The target was a bacterial DUF4911 domain-containing protein.

Target sequence: MENTKQDNKLLHMVIRVPKKESAFTYFTLESNEGLCFYSTLQESMGQGHRDIDITAHITFKEEVEALLKNLEKSIQIEYLLSEIIEDKS

Starting minibinder sequence: DELLDIFSRYAGAPAELIPLRLSFKDADGNEVNVTVLEARAEGRNPLGLVIWRDKDGNYVARILEFDEDRERVKEIKRFKADSYDDLIDVIRRN

This is the structural model for those sequences.
């Protein structure tokens, strides 16, 4: 069945970066205001890595993915989760 | 590089231009390019300088601080100008 409500969908990703690269990752994510929400997952605090939860409106999916693809040129990124979810606000 | 010198002096620390070219399309299909600089000194939170062009074609710059204890970014200053050269002048004056 066709899904006709694009404005109800979100890109949800969890990425893993080395702790030393978390600042640069955040600066890069902040580079385009309103692109996404992100936060560090608490269970990664105190580890040698940071797991970052990223949520973006589906209309910015390509922008977020392109930003991360370019960031991969400079830092190591593991993609732990990537999914499309419903915005149940 | 004039931007590197200005940001290094502002940060009180060496800055590195990480040549990050983010090539993606905005909602109108326009290519977007972003510059990111990071300055880091022992015993201090990292500072970042991010520059991009907004949807109206203006140059926007943000100076950011990464709070390592809270794992959060805080905006310190924001600049906006009609051209890159004007943006540099505005940053230099502050």
């Amino acid at each position: 069945m066709e899904n006709t409500k694009q404005d109800n969908k979100l890109l949800h990703m969890v990425i893993r970066v080395p702790k030393k690269e978390s600042a640069f990752t955040y600066f890069t994510l902040e580079s385009n205001e309103g692109l996404c929400f992100y936060s560090t997952l608490q269970e990664s605090m105190g580890q040698g890595h940071r797991d970052i939860d990223i949520t973006a409106h589906i209309t910015f999916k390509e922008e977020v993915e392109a930003l991360l693809k370019n960031l991969e040129k400079s830092i190591q990124i593991e993609y732990l989760l990537s999914e499309i979810i419903e915005d149940k606000s | 590089d004039e931007l590197l010198d200005i940001f290094s002096r502002y940060a009180g620390a060496p800055a590195e231009l990480i040549p990050l070219r983010l090539s993606f399309k905005d909602a109108d299909g326009n290519e977007v390019n972003v510059t990111v600089l990071e300055a880091r000194a022992e015993g201090r939170n990292p500072l970042g300088l991010v520059i991009w062009r907004d949807k109206d074609g203006n140059y926007v710059a943000r100076i950011l601080e990464f709070d390592e204890d809270r794992e959060r970014v805080k905006e310190i200053k924001r600049f906006k100008a009609d051209s890159y050269d004007d943006l540099i002048d505005v940053i230099r004056r502050n």

All structures here were predicted, and every verdict on binding was computed from them, not measured.

## Mutant 1: G48I and L64F

The starting design served as the first running best. In it, Gly48 grazed target Phe27, and Leu64 rested against target Phe27 and Glu30. G48I with L64F was predicted to weaken binding greatly. No reliable complex emerged, perhaps because the two larger side chains crowded the target's ring.

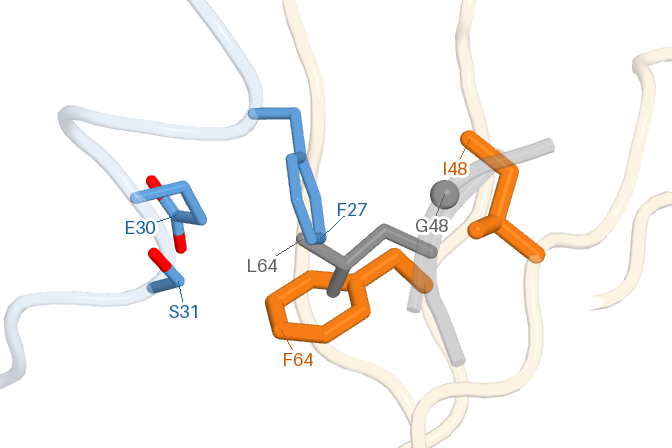
G48I and L64F near target Phe27, Glu30 and Ser31, with old side chains gray, new ones orange and target residues blue. Here and below, any dashes link polar atoms that lie close in one sampled model; the text follows the consensus of the predictions, so the two can differ.

## Mutant 2: L20E and R78N

Binder Leu20 lay against target Phe24, and binder Arg78 formed a salt bridge with target Glu33. Relative to the running best, L20E with R78N sharply weakened the predicted association. The binder could not be placed confidently. Putting a charge in a greasy contact and removing an ion pair could each have contributed.

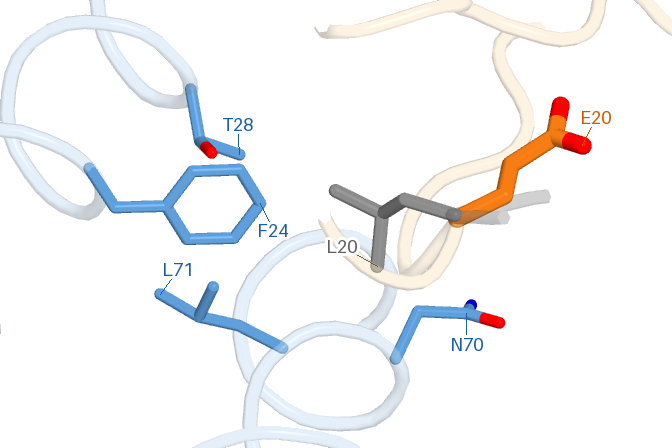
L20E, overlaid on the earlier pose, near target Phe24, Thr28, Asn70 and Leu71.

## Mutant 3: L20S and V36W

The binder's Leu20 and Val36 both touched target Phe24. As a result of L20S and V36W, predicted affinity fell steeply, leaving no trustworthy contacts to inspect. Serine may have covered too little of the ring, and tryptophan may have been too bulky.

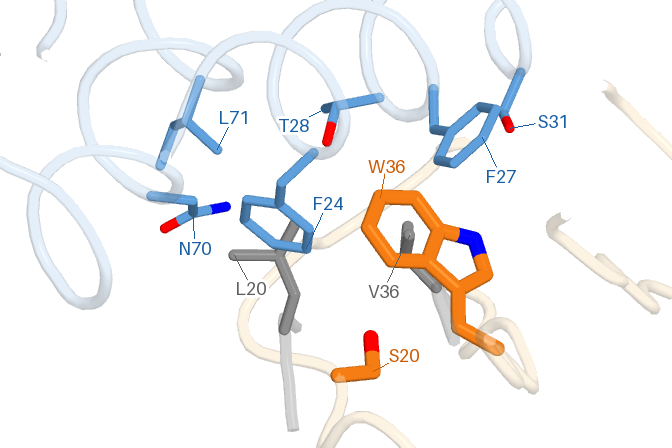
L20S and V36W near target Phe24, Phe27 and Thr28.

## Mutant 4: I18W and V73K

Binder Ile18 met target Phe24, while binder Val73 nestled among target Tyr26, Phe27 and Glu30. The I18W and V73K mutant was predicted to be a far worse binder than the running best. Its placement was uncertain; any attraction between lysine and target Glu30 was possibly outweighed by the difficulty of fitting two larger side chains.

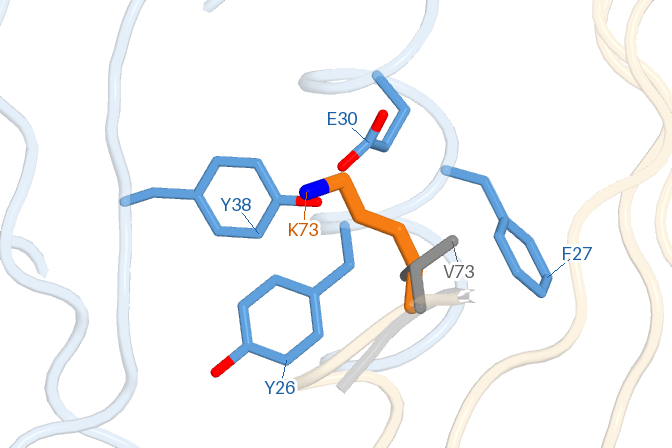
V73K, overlaid on the earlier pose, near target Tyr26, Phe27 and Glu30.

## Mutant 5: I18V and V73E

I18V and V73E changed the same two binder residues, beside target Phe24 and target Tyr26, Phe27 and Glu30, respectively. Modeling suggested that the binder roughly retained its affinity, and neither substitution was kept.

The valine still reached target Phe24. The glutamate hydrogen-bonded to the target's Tyr38 and Phe27 backbone, which may have offset repulsion from nearby target Glu30.

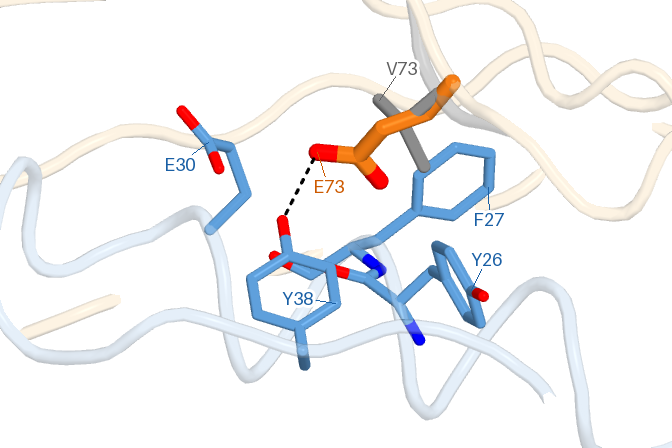
V73E among target Tyr26, Phe27, Glu30 and Tyr38.

## Mutant 6: G48L and E65I

Binder Gly48 and Glu65 only brushed target Phe27. G48L with E65I greatly weakened predicted binding and gave no dependable pose. As in the first mutant, glycine's lack of a side chain may have been what left room for the ring.

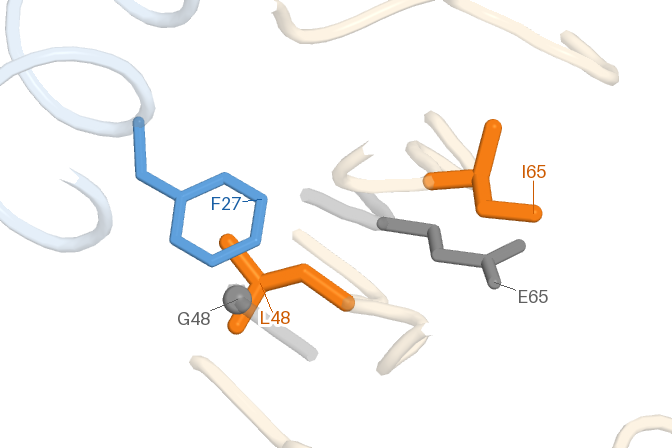
G48L and E65I beside target Phe27.

## Mutant 7: V50I and L64Y

Binder Val50 and Leu64 both pressed on target Phe27, also reaching target Ser31 and Glu30, respectively. Relative to the running best, V50I with L64Y severely weakened the modeled association. No credible complex remained, suggesting that the two enlargements together overfilled the space around the ring.

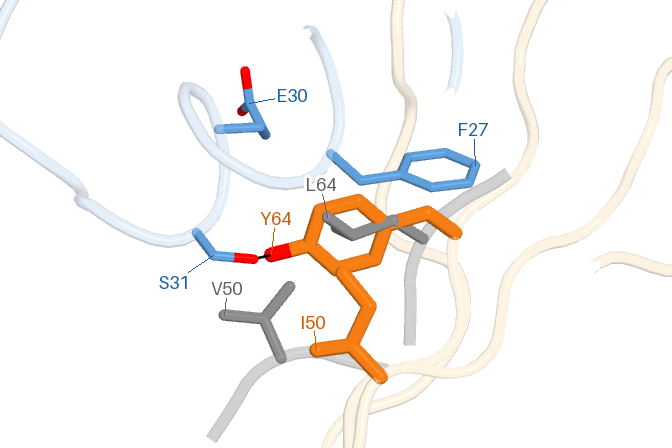
V50I and L64Y near target Phe27, Glu30 and Ser31.

## Mutant 8: F24Y and L64Y

Here L64Y was paired with F24Y, at the binder's own Phe24, which touched target Ala66. With these substitutions, predicted affinity decreased.

Binder Tyr24 hydrogen-bonded to target Asn32 and leaned on target Glu63. Binder Tyr64 kept leucine's contacts, so a ring could fit there, but binder Arg62 lost its salt bridge and backbone hydrogen bond to target Glu30. The bulkier neighbor may have disturbed that arginine.

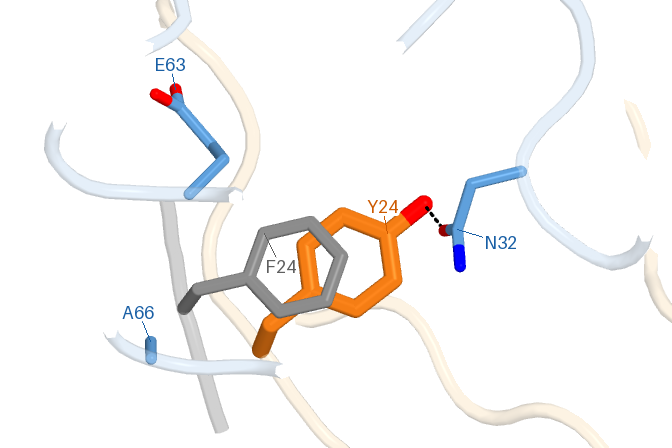
F24Y near target Asn32, Glu63 and Ala66.

## Mutant 9: E71S and R78H

Glu71, in a binder loop, touched target Thr40 and Met45 and paired with target Arg50; binder Arg78 paired with target Glu33. The E71S and R78H mutant was computed to be a much poorer binder than the running best. It found no convincing pose, plausibly because two salt bridges were given up at once.

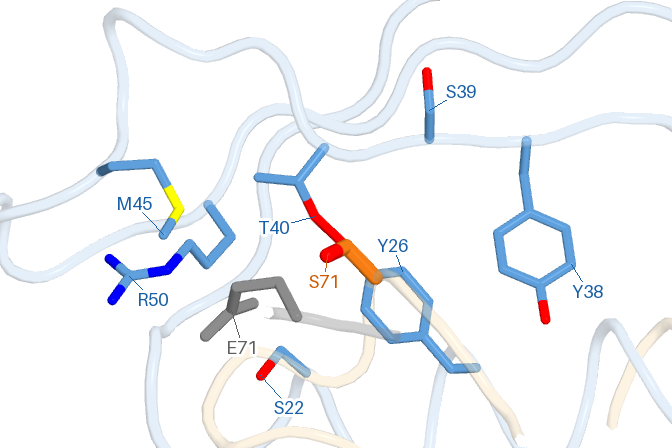
E71S, overlaid on the earlier pose, near target Thr40, Met45 and Arg50.

## Mutant 10: D26L and V73N

Binder Asp26 skimmed target Glu63, and binder Val73 contacted target Tyr26, Phe27 and Glu30. Modeling suggested that, upon D26L and V73N, the binder lost affinity.

The leucine settled against target Glu63. The asparagine kept both aromatic contacts and hydrogen-bonded to the target's Tyr26 backbone but left target Glu30, while binder Arg62 stopped packing against target Glu33. These mixed changes did not clearly explain the loss.

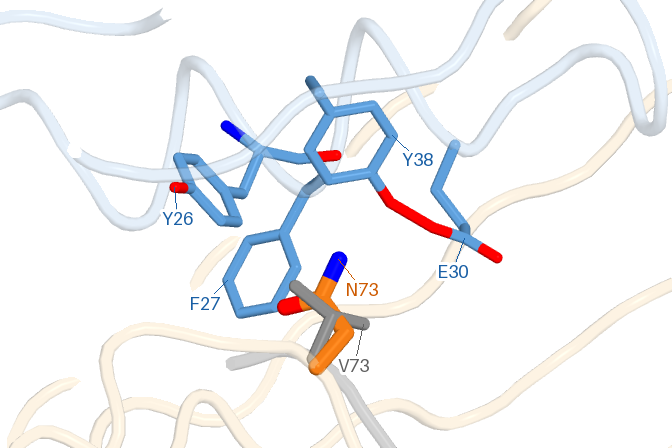
V73N among target Tyr26, Phe27, Glu30 and Tyr38.

## Mutant 11: L64E and E65K

Binder Leu64 covered target Phe27 and Glu30, whereas binder Glu65 scarcely reached that ring. L64E with E65K was predicted to weaken binding drastically, and the pose became unreliable. A carboxylate would probably suit neither the aromatic surface nor the neighboring acid.

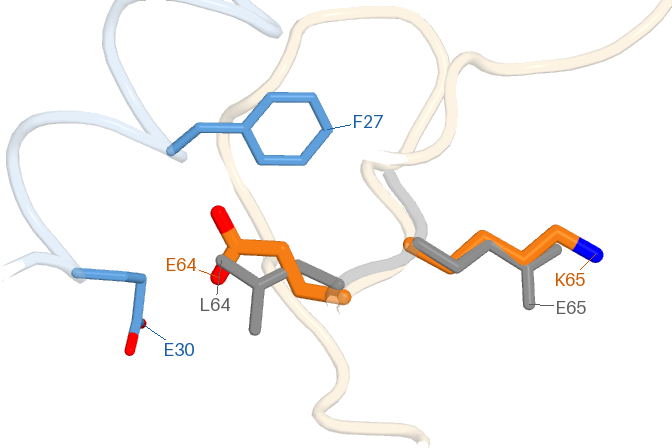
L64E and E65K, overlaid on the earlier pose, beside target Phe27 and Glu30.

## Mutant 12: F24V and P46Y

Binder Phe24 touched target Ala66, and Pro46, in a binder loop, sat against target Ala23 and Phe27. Relative to the running best, F24V with P46Y weakened the predicted association.

The valine only grazed target Leu67, and the tyrosine kept target Ala23 but lost Phe27. Thinner hydrophobic packing at either site was a likely cause.

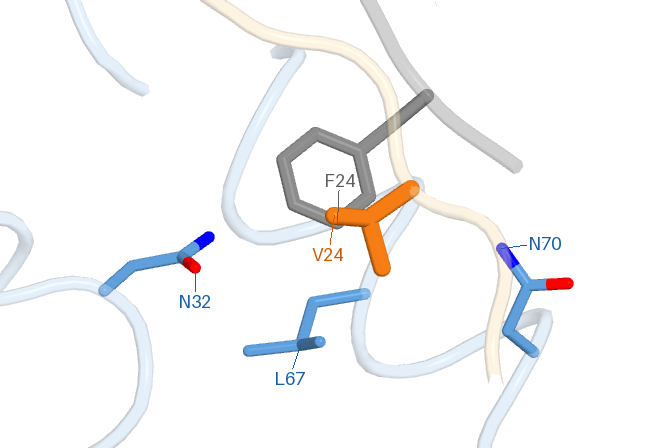
F24V near target Asn32, Leu67 and Asn70, with the old binder overlaid on the new pose.

## Mutant 13: V50F and E75H

Binder Val50 contacted target Phe27 and Ser31, and binder Glu75 lay near the like-charged target Glu33. As a result of V50F and E75H, computed affinity dropped sharply, with no secure placement. Any relief of repulsion was probably overwhelmed by crowding at target Phe27.

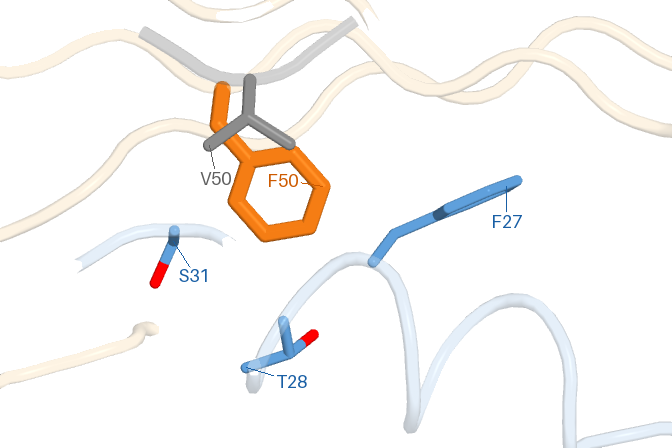
V50F, overlaid on the earlier pose, near target Phe27, Thr28 and Ser31.

## Mutant 14: R40E and E71K

Binder Arg40 lightly touched target Lys20 and Ala23, while binder Glu71 paired with target Arg50 beside Thr40 and Met45. The R40E and E71K mutant was expected to bind far worse than the running best. Its contacts could not be established, but reversing the charge opposite target Arg50 may have turned attraction into repulsion.

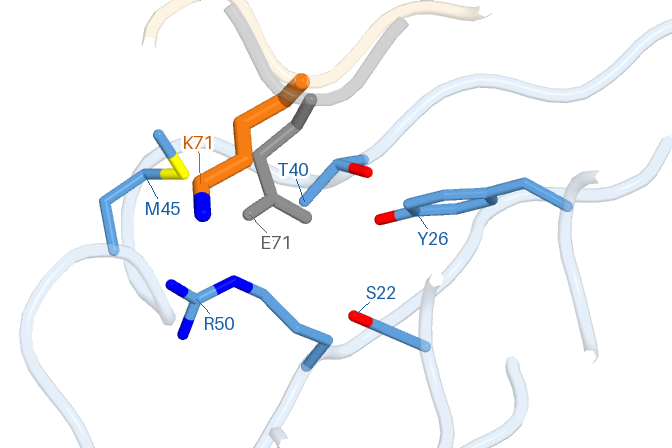
E71K near target Thr40, Met45 and Arg50.

## Mutant 15: G48I and R78N

This pair altered binder Gly48, at the edge of target Phe27, and binder Arg78, the partner of target Glu33. Modeling suggested that, upon G48I and R78N, the binder lost much of its affinity. Again no reliable complex formed. Crowding and a lost salt bridge were both plausible, though neither substitution was tested alone.

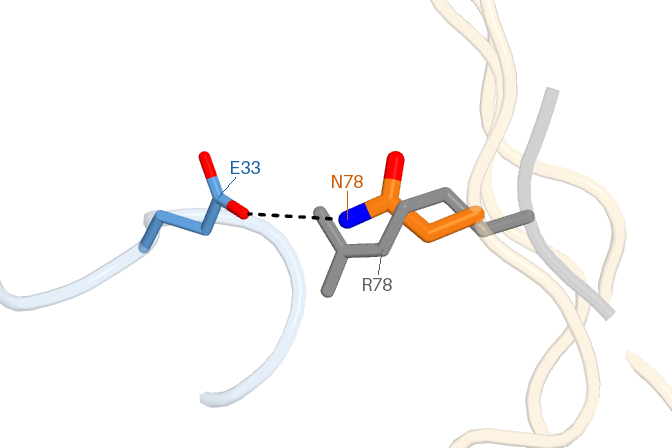
R78N beside target Glu33.

## Mutant 16: L22P and E38K

Binder Leu22 rested on target Asn70, and binder Glu38 on target Phe27. L22P with E38K left predicted binding about unchanged, so the starting design remained the running best.

The new proline hardly reached target Asn70, the lysine met target Phe24, and binder Pro19 picked up target Ser74. Binder Leu20 and Val36 lost target Phe24, and binder Val50 lost target Phe27. The contacts did not reveal why these losses cost so little.

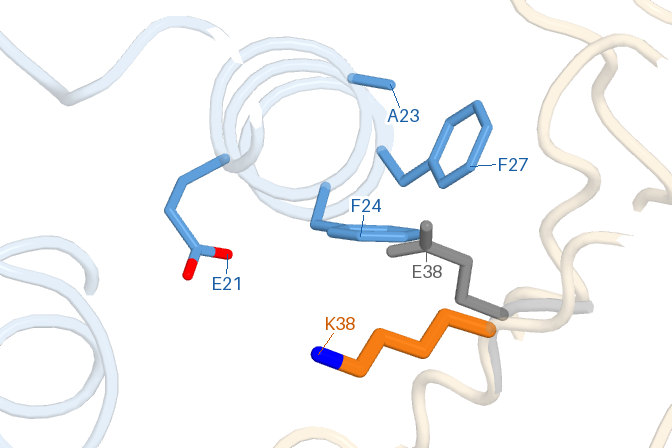
E38K near target Glu21, Ala23, Phe24 and Phe27.

## Mutant 17: I18T and F66M

Binder Ile18 touched target Phe24, and binder Phe66 spanned target Ala23, Tyr26 and Phe27. Relative to the running best, I18T with F66M strengthened the predicted association, and both were carried forward.

Methionine kept phenylalanine's partners, while threonine only brushed target Phe24. Binder Val36 gained target Phe27 and Thr28, and binder Trp52 reached target Asn32, although binder Glu71 lost its salt bridge to target Arg50. The slimmer side chains may have let the binder's sheet settle closer to the target helix, but neither could be credited alone.

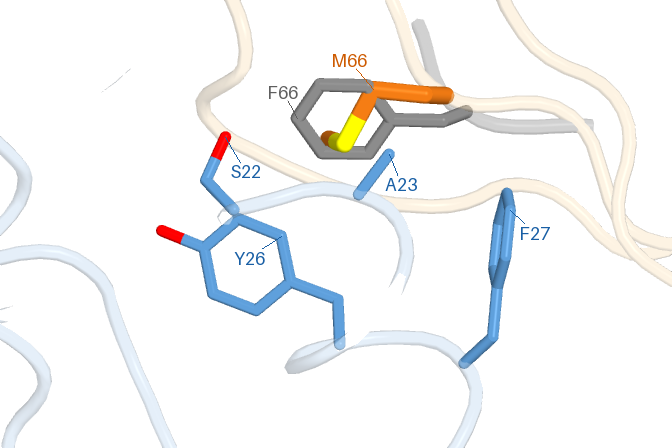
F66M near target Ala23, Tyr26 and Phe27.

## Mutant 18: P19E and R70Y

Binder Pro19 had no steady target contact. Binder Arg70 lay along target Lys19 and hydrogen-bonded to its backbone, while its own backbone bonded to target Arg50. As a result of P19E and R70Y, predicted affinity increased, making this the running best.

The tyrosine lost the bond to target Lys19 but kept the other contacts, and the glutamate just grazed target Phe24. Binder Thr18 now packed against that ring, while binder Met66 lost target Phe27. Tyrosine's flat face may have suited the lysine's hydrocarbon stem, though the contacts offered no clear explanation.

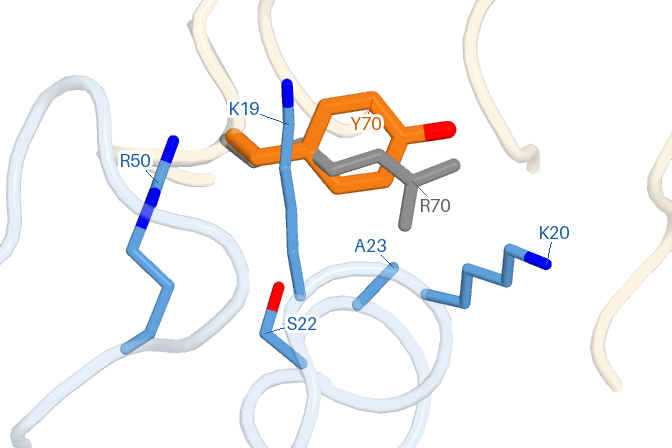
R70Y near target Lys19, Lys20 and Arg50.

## Mutant 19: L64Y and M66F

Binder Leu64 contacted target Phe27 and Glu30, and binder Met66 contacted target Ala23 and Tyr26. The L64Y and M66F mutant was predicted to be a far worse binder than the running best and was dropped. Its pose was unresolved; two adjacent rings may have crowded the helix, consistent with the losses in the other mutants carrying L64Y.

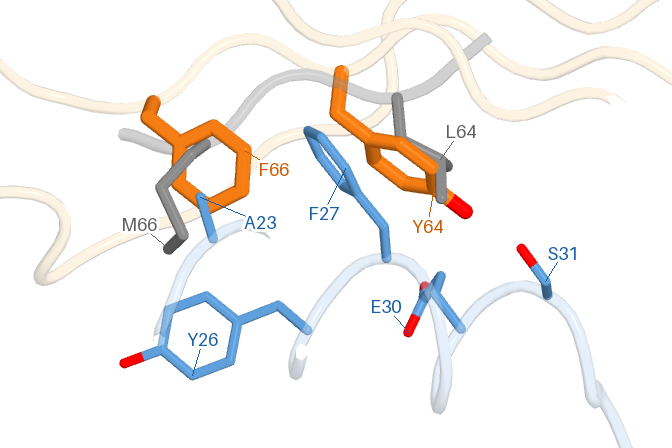
L64Y and M66F near target Ala23, Tyr26, Phe27 and Glu30.

## What the predictions favored

The best design overall was mutant 18, carrying I18T, P19E, F66M and R70Y. It had a confidently modeled interface and was predicted to bind far better than the start.

Final sequence: DELLDIFSRYAGAPAELTELRLSFKDADGNEVNVTVLEARAEGRNPLGLVIWRDKDGNYVARILEMDEDYERVKEIKRFKADSYDDLIDVIRRN

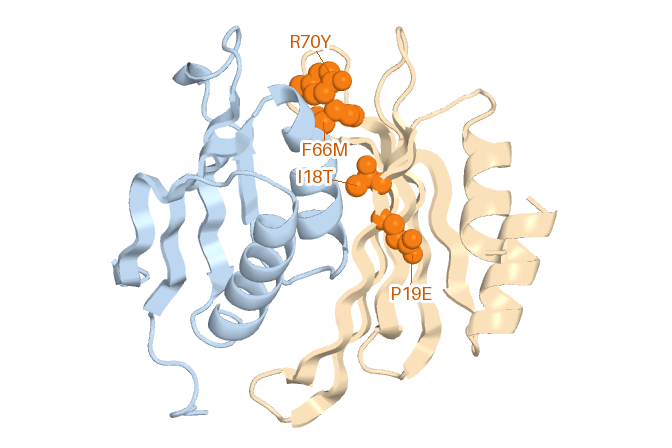
The final complex, with the target pale blue, the binder pale orange and the side chains changed by I18T, P19E, F66M and R70Y as orange spheres.

Because substitutions came in pairs, preferences at single positions remained inferences. The predictions favored a sheet of modest, mostly nonpolar side chains around the target helix bearing Phe24, Tyr26 and Phe27. Binder Thr18, Leu20 and Val36 met target Phe24. Binder Pro46, Val50 and Leu64 surrounded target Phe27, with binder Gly48 apparently leaving it room. Binder Met66 and Val73 covered target Tyr26, although a hydrogen-bonding glutamate was tolerated at position 73. At binder position 24, facing a second helix, designs with phenylalanine fared best.

Around this core, the predictions favored binder Arg62 and Arg78 opposite target Glu30 and Glu33, binder Tyr70 against target Lys19, and binder Glu71 near target Thr40, Gln42 and Met45. They argued against extra bulk at binder positions 36, 48, 50 and 64, polar replacements for the leucines at 20 and 64, and removing or reversing the charges at 71 and 78.